The starting design is an antibody Fv set against an MmcQ/YjbR family DNA-binding protein from Brevundimonas. Every structure and outcome here comes from a computational model, and none has been measured in the laboratory.

Target: MTKDEVDALIMALPGAEHSTAYGQPCWRIAGKFLTRLRAEDDSLALDVGSIERRDMLVEVDPEVFHITDHYRPYAYALIRIERVDPDWLKAELASRWRKVALAKLRKAHPEMAEAG

Starting design: VH: DVQLQESGPSLVKPSQTLSLTCSVTGDVDSIKLVSWIRKFPGNRLEYMGYVDDKDETGYNPSLKSRISITRDTSKNQYYLDLNSVTTEDTATYYCANDGLEYWGQGTLVTVSA VL: DIVLTQSPATLSVTPGNSVSLSCRASQSVIRYLHWYQQKSHESPRLLIKFANTLESGIPSRFSGSGSGTDFTLSINSVETEDFGMYFCQQSLGQPWTFGGGTKLEIK

The two are predicted to dock like this:
Amino acid sequence: MTKDEVDALIMALPGAEHSTAYGQPCWRIAGKFLTRLRAEDDSLALDVGSIERRDMLVEVDPEVFHITDHYRPYAYALIRIERVDPDWLKAELASRWRKVALAKLRKAHPEMAEAG
Amino acid sequence: DVQLQESGPSLVKPSQTLSLTCSVTGDVDSIKLVSWIRKFPGNRLEYMGYVDDKDETGYNPSLKSRISITRDTSKNQYYLDLNSVTTEDTATYYCANDGLEYWGQGTLVTVSA
Amino acid sequence: DIVLTQSPATLSVTPGNSVSLSCRASQSVIRYLHWYQQKSHESPRLLIKFANTLESGIPSRFSGSGSGTDFTLSINSVETEDFGMYFCQQSLGQPWTFGGGTKLEIK
């Protein structure tokens, strides 16, 4: 995926906004951090729920998923946008949205909130 | 709201270190990061680097061997040191917050023998 | 470095007319492109953030558009206080960079 395609995918989420965090570009959901694009390797840094799942993704598909030593203690996977399947990323972003979005926002978008 | 103000010498000799202070007042706790930017004669702007509230820094590679940005949270002050200056470092120097929304008034520094 | 090229370098306009200023990036910056105004002896003033979001306190005659590599700042019905320099700035890639500026001057 290109950077512009990734942006379009993220900005389709309810409450998505462009933002900055500690001098770095990021996306937020109604003020809450969602993900950022790393300039170093064009990877999205995304919380995938657990370190265990992160490790499984990296092991199963190292062409798409990786980490650096900085991320080892966190549930973040680094996702190479050039390699990732768009449908997988869309589903993963929707899953992360359900965890990040506050209850008011989820109530306003029930079809998004219910999808697993 | 937050206010930023630059201070320091207006004249520095070649080969010396240029040292400037950015003082922050008002809503000082809202500051997550301070950036330094300079404007050369001829209206060219250059982002120099930053220091954040975790003391992490990022420097423009063109300056990386000469630049140091630090802070003192007890004084709400942020510091720019630029080593080994030449006349090409003559510029107006600004500090600004994260996102470059609020800027100081700027201070002109002339590098001349 | 991501190079931002602004055009035209100088734009002469009669107050009341509308203008558009261009900023082109050497690679996509998505919408991480911001517009600043700087008048003589003043600090830069943020006008538009993230390509099209008007900063609080900025008159609605200012607007921004574009994404990726091509961006436009528009000023509808230019007023005498609008004359000065305009800069674009990108915040996607390190280091952050500025365009060379467009001077808006009275015709």

Numbering runs sequentially along each chain rather than by an antibody scheme. Binder residues are marked VH or VL, and unmarked residues belong to the target.

VL makes most of the contacts. Its CDR-L1 loop reaches from the target's helical Lys3, Asp4 and Asp7 to the strand residues His18, Pro25, Cys26 and Trp27. CDR-L2 lies against His18 and Ser19, CDR-L3 meets Gly23 and Pro25, and VH gathers around Tyr22 in a target loop. Each trial alters the incumbent, the best design so far, and is compared with it.

## Trial 1

What happens with VL Tyr32 to Lys and VL Phe50 to Gln?

Prediction: The variant is far less likely to bind, by the model, which cannot place it reliably. VL Tyr32 lay against His18 and Pro25 and hydrogen-bonded to the Cys26 backbone, while VL Phe50 covered His18 and Ser19. Flexible polar chains probably replace these rings poorly, though neither change is tested alone.

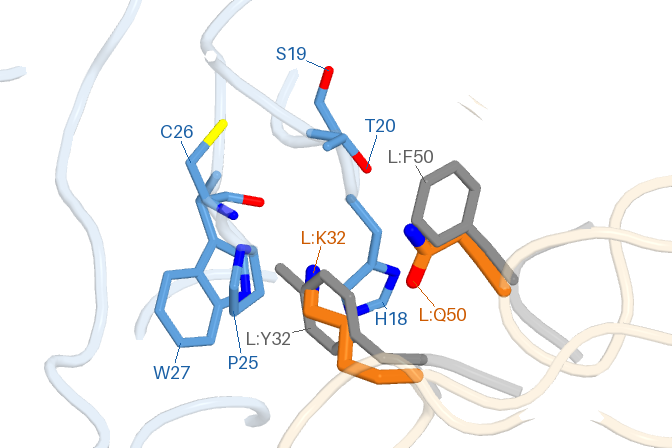
VL Tyr32 to Lys and VL Phe50 to Gln, overlaid on the earlier pose near His18, Ser19 and Pro25, with old side chains gray, new ones orange and target residues blue. The close-ups each come from a single predicted structure, whose polar contacts are dashed; the text counts only contacts that most of the models share.

## Trial 2

How does VL Ile30 to Arg fare alongside VL Tyr32 to Phe?

Prediction: The pair ranks far worse, with no dependable pose. VL Ile30 sat among Lys3, Asp7 and Trp27, where a long, charged arginine may fit badly. Phenylalanine keeps the ring at VL 32 but drops its hydroxyl. This trial cannot separate the two effects.

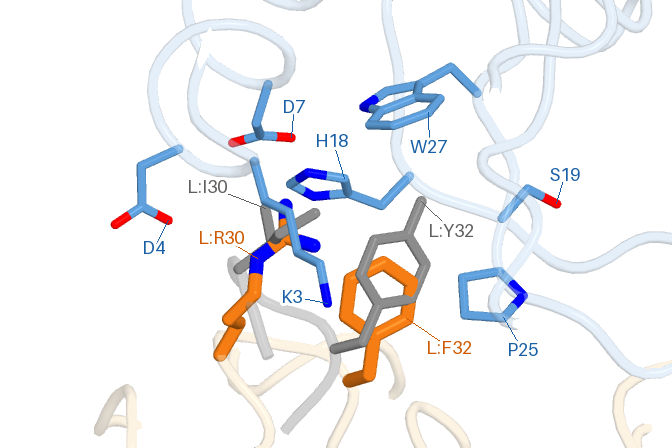
VL Ile30 to Arg and VL Tyr32 to Phe, near Lys3, Asp7, His18 and Trp27.

## Trial 3

What about VL Ile30 to Thr alone?

Prediction: A far weaker binder is expected, and its placement is uncertain. Threonine is branched like isoleucine but shorter and more polar. The spot between Trp27 and the helix seems to need the larger hydrocarbon surface.

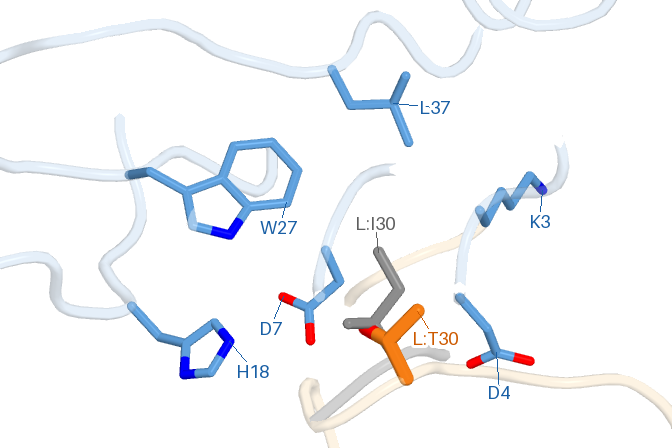
VL Ile30 to Thr, beside Lys3, Asp7 and Trp27.

## Trial 4

What does VL Tyr32 to Phe do by itself?

Prediction: It ranks better and becomes the incumbent. The hydrogen bond to Cys26 disappears, but the ring keeps His18 and Pro25 and now also meets Trp27. Elsewhere, VH Asp98 gains hydrogen bonds to the backbone of Tyr22 and Gly23. A fully nonpolar ring may settle better on this patch, and the result points to the arginine as the likely trouble in trial 2.

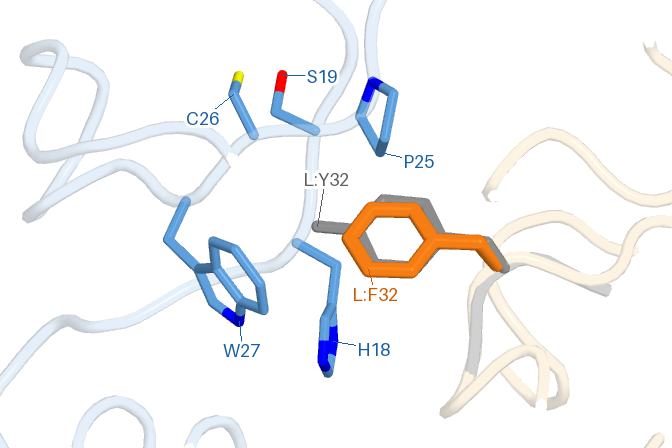
VL Tyr32 to Phe, with His18, Pro25, Cys26 and Trp27.

## Trial 5

Does VH Lys54 to Arg make a difference?

Prediction: The ranking is about level, so the incumbent stays. In CDR-H2, the lysine only grazes Tyr22, whereas arginine rests against it. Both are long and positively charged, and the closer contact brings no evident benefit.

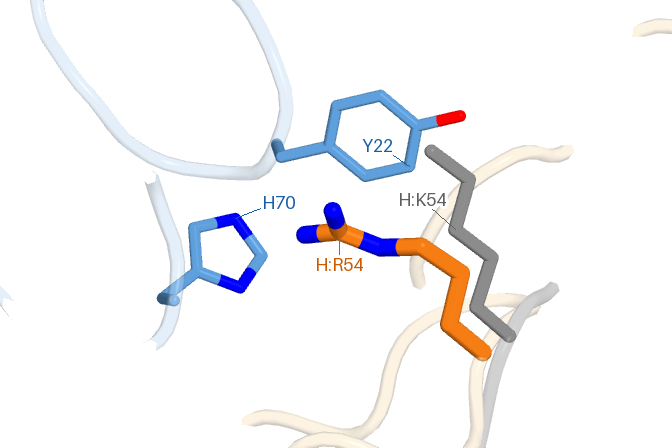
VH Lys54 to Arg, near Tyr22 and His70.

## Trial 6

What follows from VL Phe32 to Ile with VL Ser91 to Leu?

Prediction: By the model, binding is far less likely, and no reliable pose emerges. Isoleucine is hydrophobic but lacks the flat face that met His18, Pro25 and Trp27. Leucine adds bulk in CDR-L3, where serine only brushed Pro25. Lost ring contact, crowding or both could be responsible.

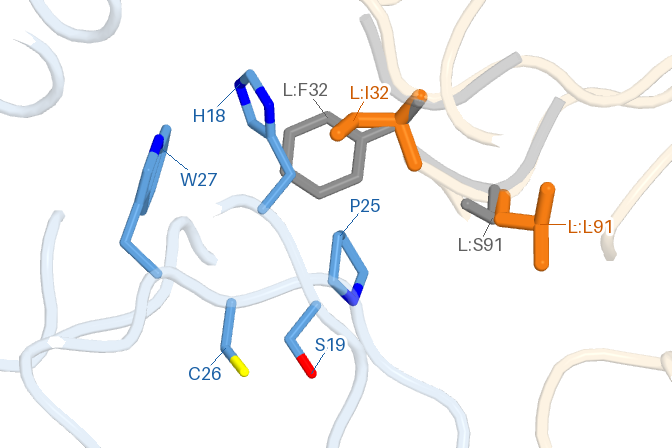
VL Phe32 to Ile and VL Ser91 to Leu, around His18, Pro25 and Trp27.

## Trial 7

How do VH Leu33 to Tyr and VL Phe50 to Leu compare?

Prediction: Together they rank about the same as the incumbent, which is kept. The new CDR-H1 tyrosine contacts Tyr22 as leucine did, while VL Leu50 keeps Ser19 and trades His18 for Thr20. VH Lys32 and VH Asp98 come to lie against Tyr22, but VH Asp52 leaves it and the VH Asp98 hydrogen bonds vanish. Gains and losses may cancel.

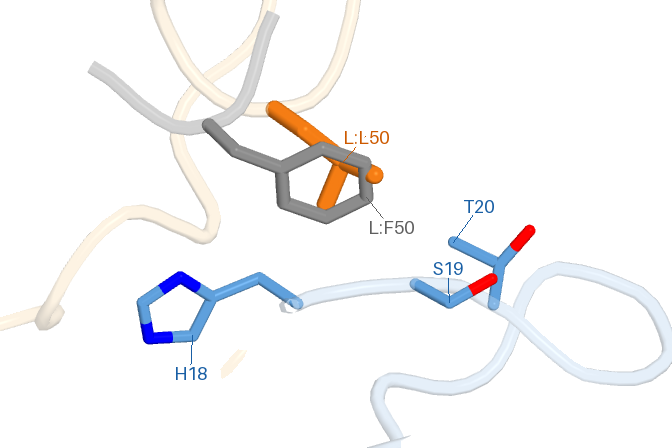
VL Phe50 to Leu, beside His18, Ser19 and Thr20.

## Trial 8

And VL Phe32 to Thr with VL Phe50 to Met?

Prediction: This is expected to be a far weaker binder, and the model finds no convincing pose. Both rings flanking His18 are gone. Methionine stays hydrophobic, so suspicion falls more on the small, polar threonine, although the pairing leaves that unproven.

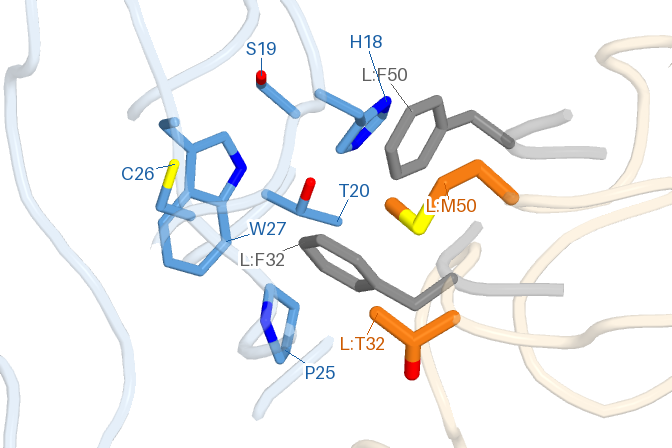
VL Phe32 to Thr and VL Phe50 to Met, near His18, Ser19, Pro25 and Trp27.

## Trial 9

Where does VL Ser28 to Tyr lead?

Prediction: The design ranks far worse and cannot be positioned with confidence. The CDR-L1 serine hydrogen-bonded to Asp4 on the target's helix. Tyrosine also carries a hydroxyl, but at the end of a bulky ring, probably too far out to make the same bond.

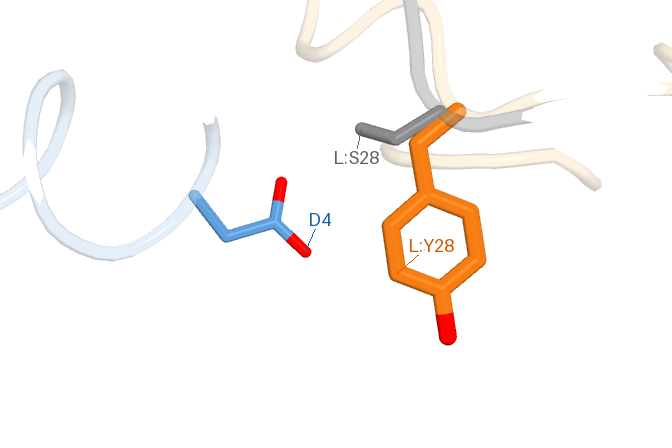
VL Ser28 to Tyr, next to Asp4.

## Trial 10

What comes of VH Asp53 to Asn plus VL Phe50 to Ser?

Prediction: The model rates the variant far less likely to bind and leaves its pose unresolved. Asparagine removes a charge from a CDR-H2 residue that scarcely reached Tyr22. Serine strips away the nonpolar cover over His18 and Ser19, which seems the larger loss, though either change may contribute.

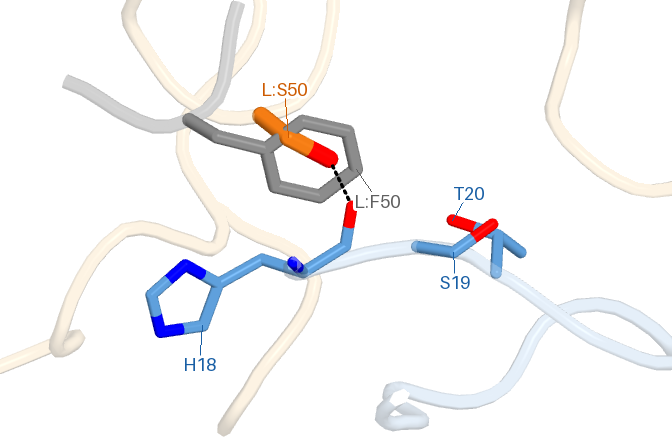
VL Phe50 to Ser, with His18, Ser19 and Thr20.

## Trial 11

How does VL Phe50 to Ile rank?

Prediction: It comes out about even, and the incumbent stands. Isoleucine keeps the contacts with His18 and Ser19, suggesting that hydrophobic bulk can serve here without a ring. Around Tyr22, VH Lys32 gains contact, VH Leu33 and VH Asp52 lose it, and VH Asp98 loses its bond to that residue's backbone.

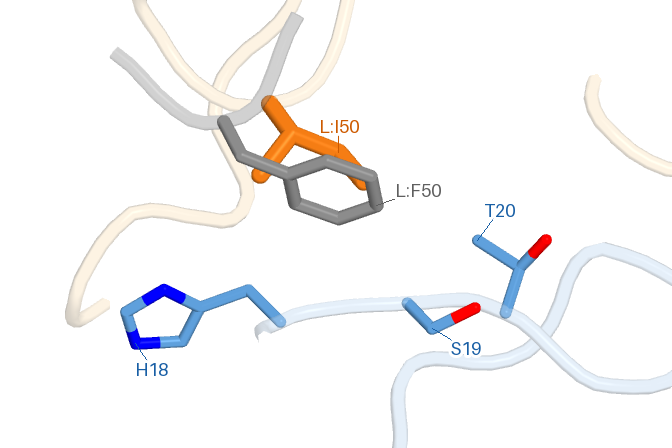
VL Phe50 to Ile, against His18, Ser19 and Thr20.

## Trial 12

What is the effect of VH Lys32 to Gln with VL Leu92 to Phe?

Prediction: A stronger binder is expected, and both changes pass into the new incumbent. In CDR-L3, leucine met only Pro25, while phenylalanine also reaches Lys3 and Leu37. The glutamine, like the lysine, hardly contacts Tyr22. New hydrogen bonds join VH Asp53 to Tyr22 and VL Gln27 to Lys3, while those from VH Asp98 disappear. The ring's wider reach is a plausible explanation, but its share is not isolated.

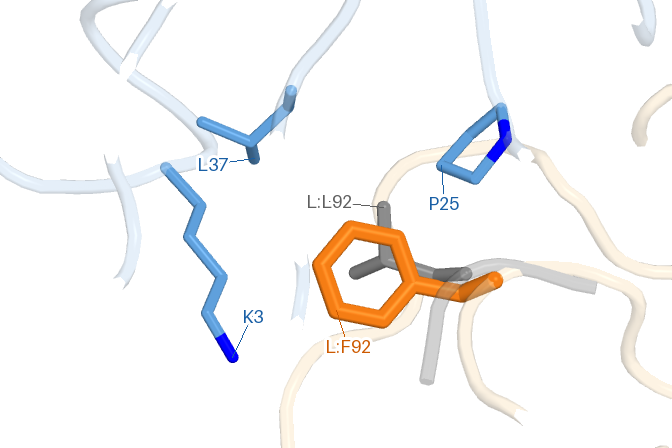
VL Leu92 to Phe, among Lys3, Pro25 and Leu37.

## Trial 13

Does VH Asp52 to Glu matter?

Prediction: The variant ranks worse and is dropped. Glutamate keeps the charge and still lies against Tyr22, but VH Asp53 loses its hydrogen bond to that residue and VH Lys54 loses its contact. The extra methylene may disturb how CDR-H2 fits around the ring.

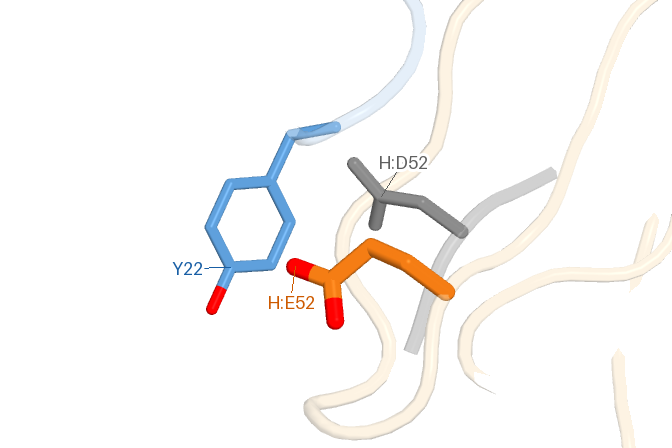
VH Asp52 to Glu, beside Tyr22.

## Trial 14

What happens on changing VL Gln94 to Asn?

Prediction: Binding becomes less likely, by the model. The CDR-L3 glutamine hydrogen-bonded to the Gly23 backbone, whereas asparagine merely skims Gln24. It offers the same amide group, apparently on too short a chain.

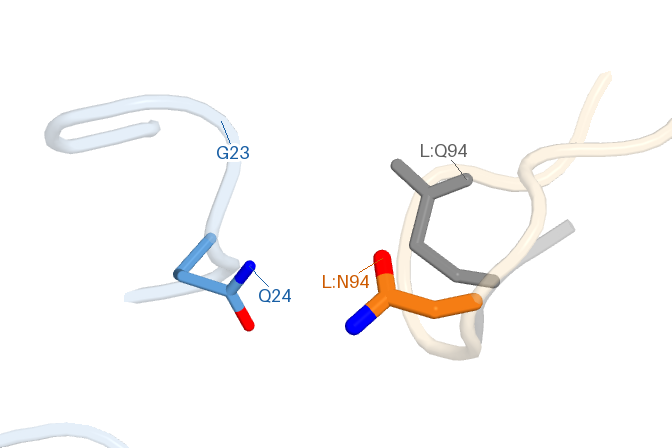
VL Gln94 to Asn, near Gly23 and Gln24.

## Trial 15

How do VH Gln32 to Asn and VL Arg31 to Tyr perform together?

Prediction: They rank far worse. Asparagine makes fuller contact with Tyr22, tyrosine keeps His18 and adds Asp7, and VH Asp98 regains its backbone bonds. However, VL Ile30 loses Trp27, VL Gln27 loses its bond to Lys3, and VH Lys54 leaves Tyr22. Removing a positive charge near Asp7 may also hurt, although the salt bridge VL Arg31 made there at the start is already absent in the incumbent. The contacts do not fully explain so large a drop.

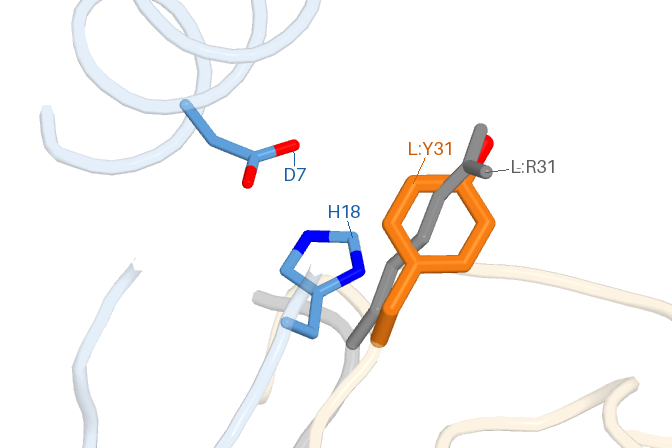
VL Arg31 to Tyr, with Asp7 and His18.

## Trial 16

What does VL Phe32 to Tyr do in this setting?

Prediction: The design is expected to be a weaker binder. The ring keeps His18 and Pro25, and the hydrogen bond to the Cys26 backbone returns, but contact with Trp27 is lost. As in trial 4, that bond seems worth less than the fit of the plain ring.

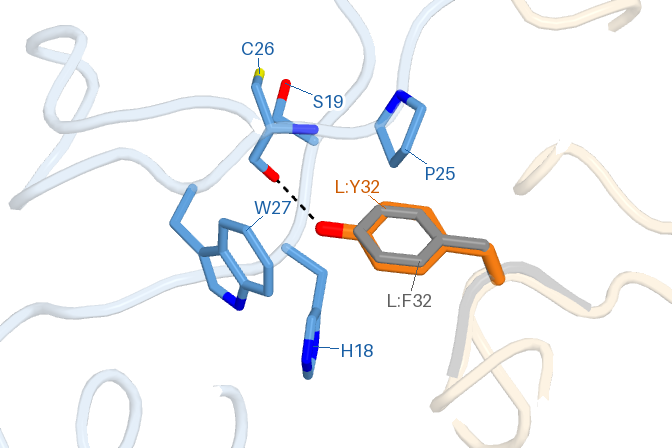
VL Phe32 to Tyr, with His18, Pro25, Cys26 and Trp27.

## The final design

The best design overall comes from trial 12 and carries VL Tyr32 to Phe, VL Leu92 to Phe and VH Lys32 to Gln. It ranks far better than the start, and the model is confident of its interface.

Final design: VH: DVQLQESGPSLVKPSQTLSLTCSVTGDVDSIQLVSWIRKFPGNRLEYMGYVDDKDETGYNPSLKSRISITRDTSKNQYYLDLNSVTTEDTATYYCANDGLEYWGQGTLVTVSA VL: DIVLTQSPATLSVTPGNSVSLSCRASQSVIRFLHWYQQKSHESPRLLIKFANTLESGIPSRFSGSGSGTDFTLSINSVETEDFGMYFCQQSFGQPWTFGGGTKLEIK

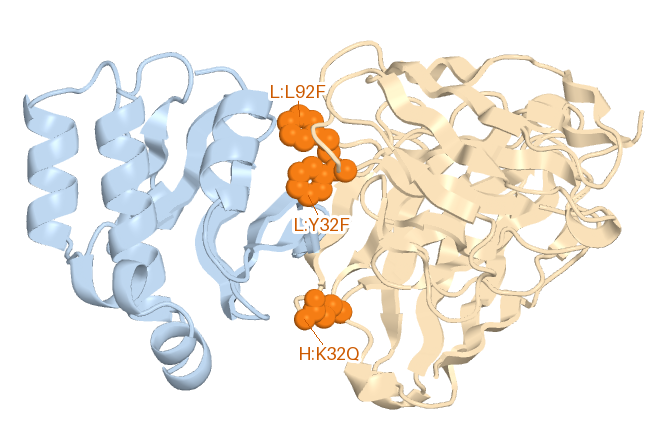
The whole final complex, with the target pale blue, the binder pale orange and the changed side chains as orange spheres.

## What does this target want from a binder?

The predictions favor nonpolar cover from VL over the target's strands: isoleucine at VL 30 against Trp27 and the helix, and phenylalanine at VL 32 across His18, Pro25 and Trp27. At VL 50, phenylalanine and isoleucine serve about equally. Phenylalanine at VL 92, reaching Lys3 and Leu37, is favored too, though tested only alongside VH Gln32.

Around that patch, they favor polar side chains of the proper length: VL Ser28 for Asp4, VL Gln94 for the Gly23 backbone and VH Asp52 beside Tyr22. VH 54 accepts lysine or arginine.

They argue against threonine or arginine at VL 30, tyrosine at VL 28, a shorter amide at VL 94 and a longer acid at VH 52. On the weaker evidence of paired changes, they also discourage losing the ring at VL 32, placing polar residues at VL 50 and replacing VL Arg31 with tyrosine.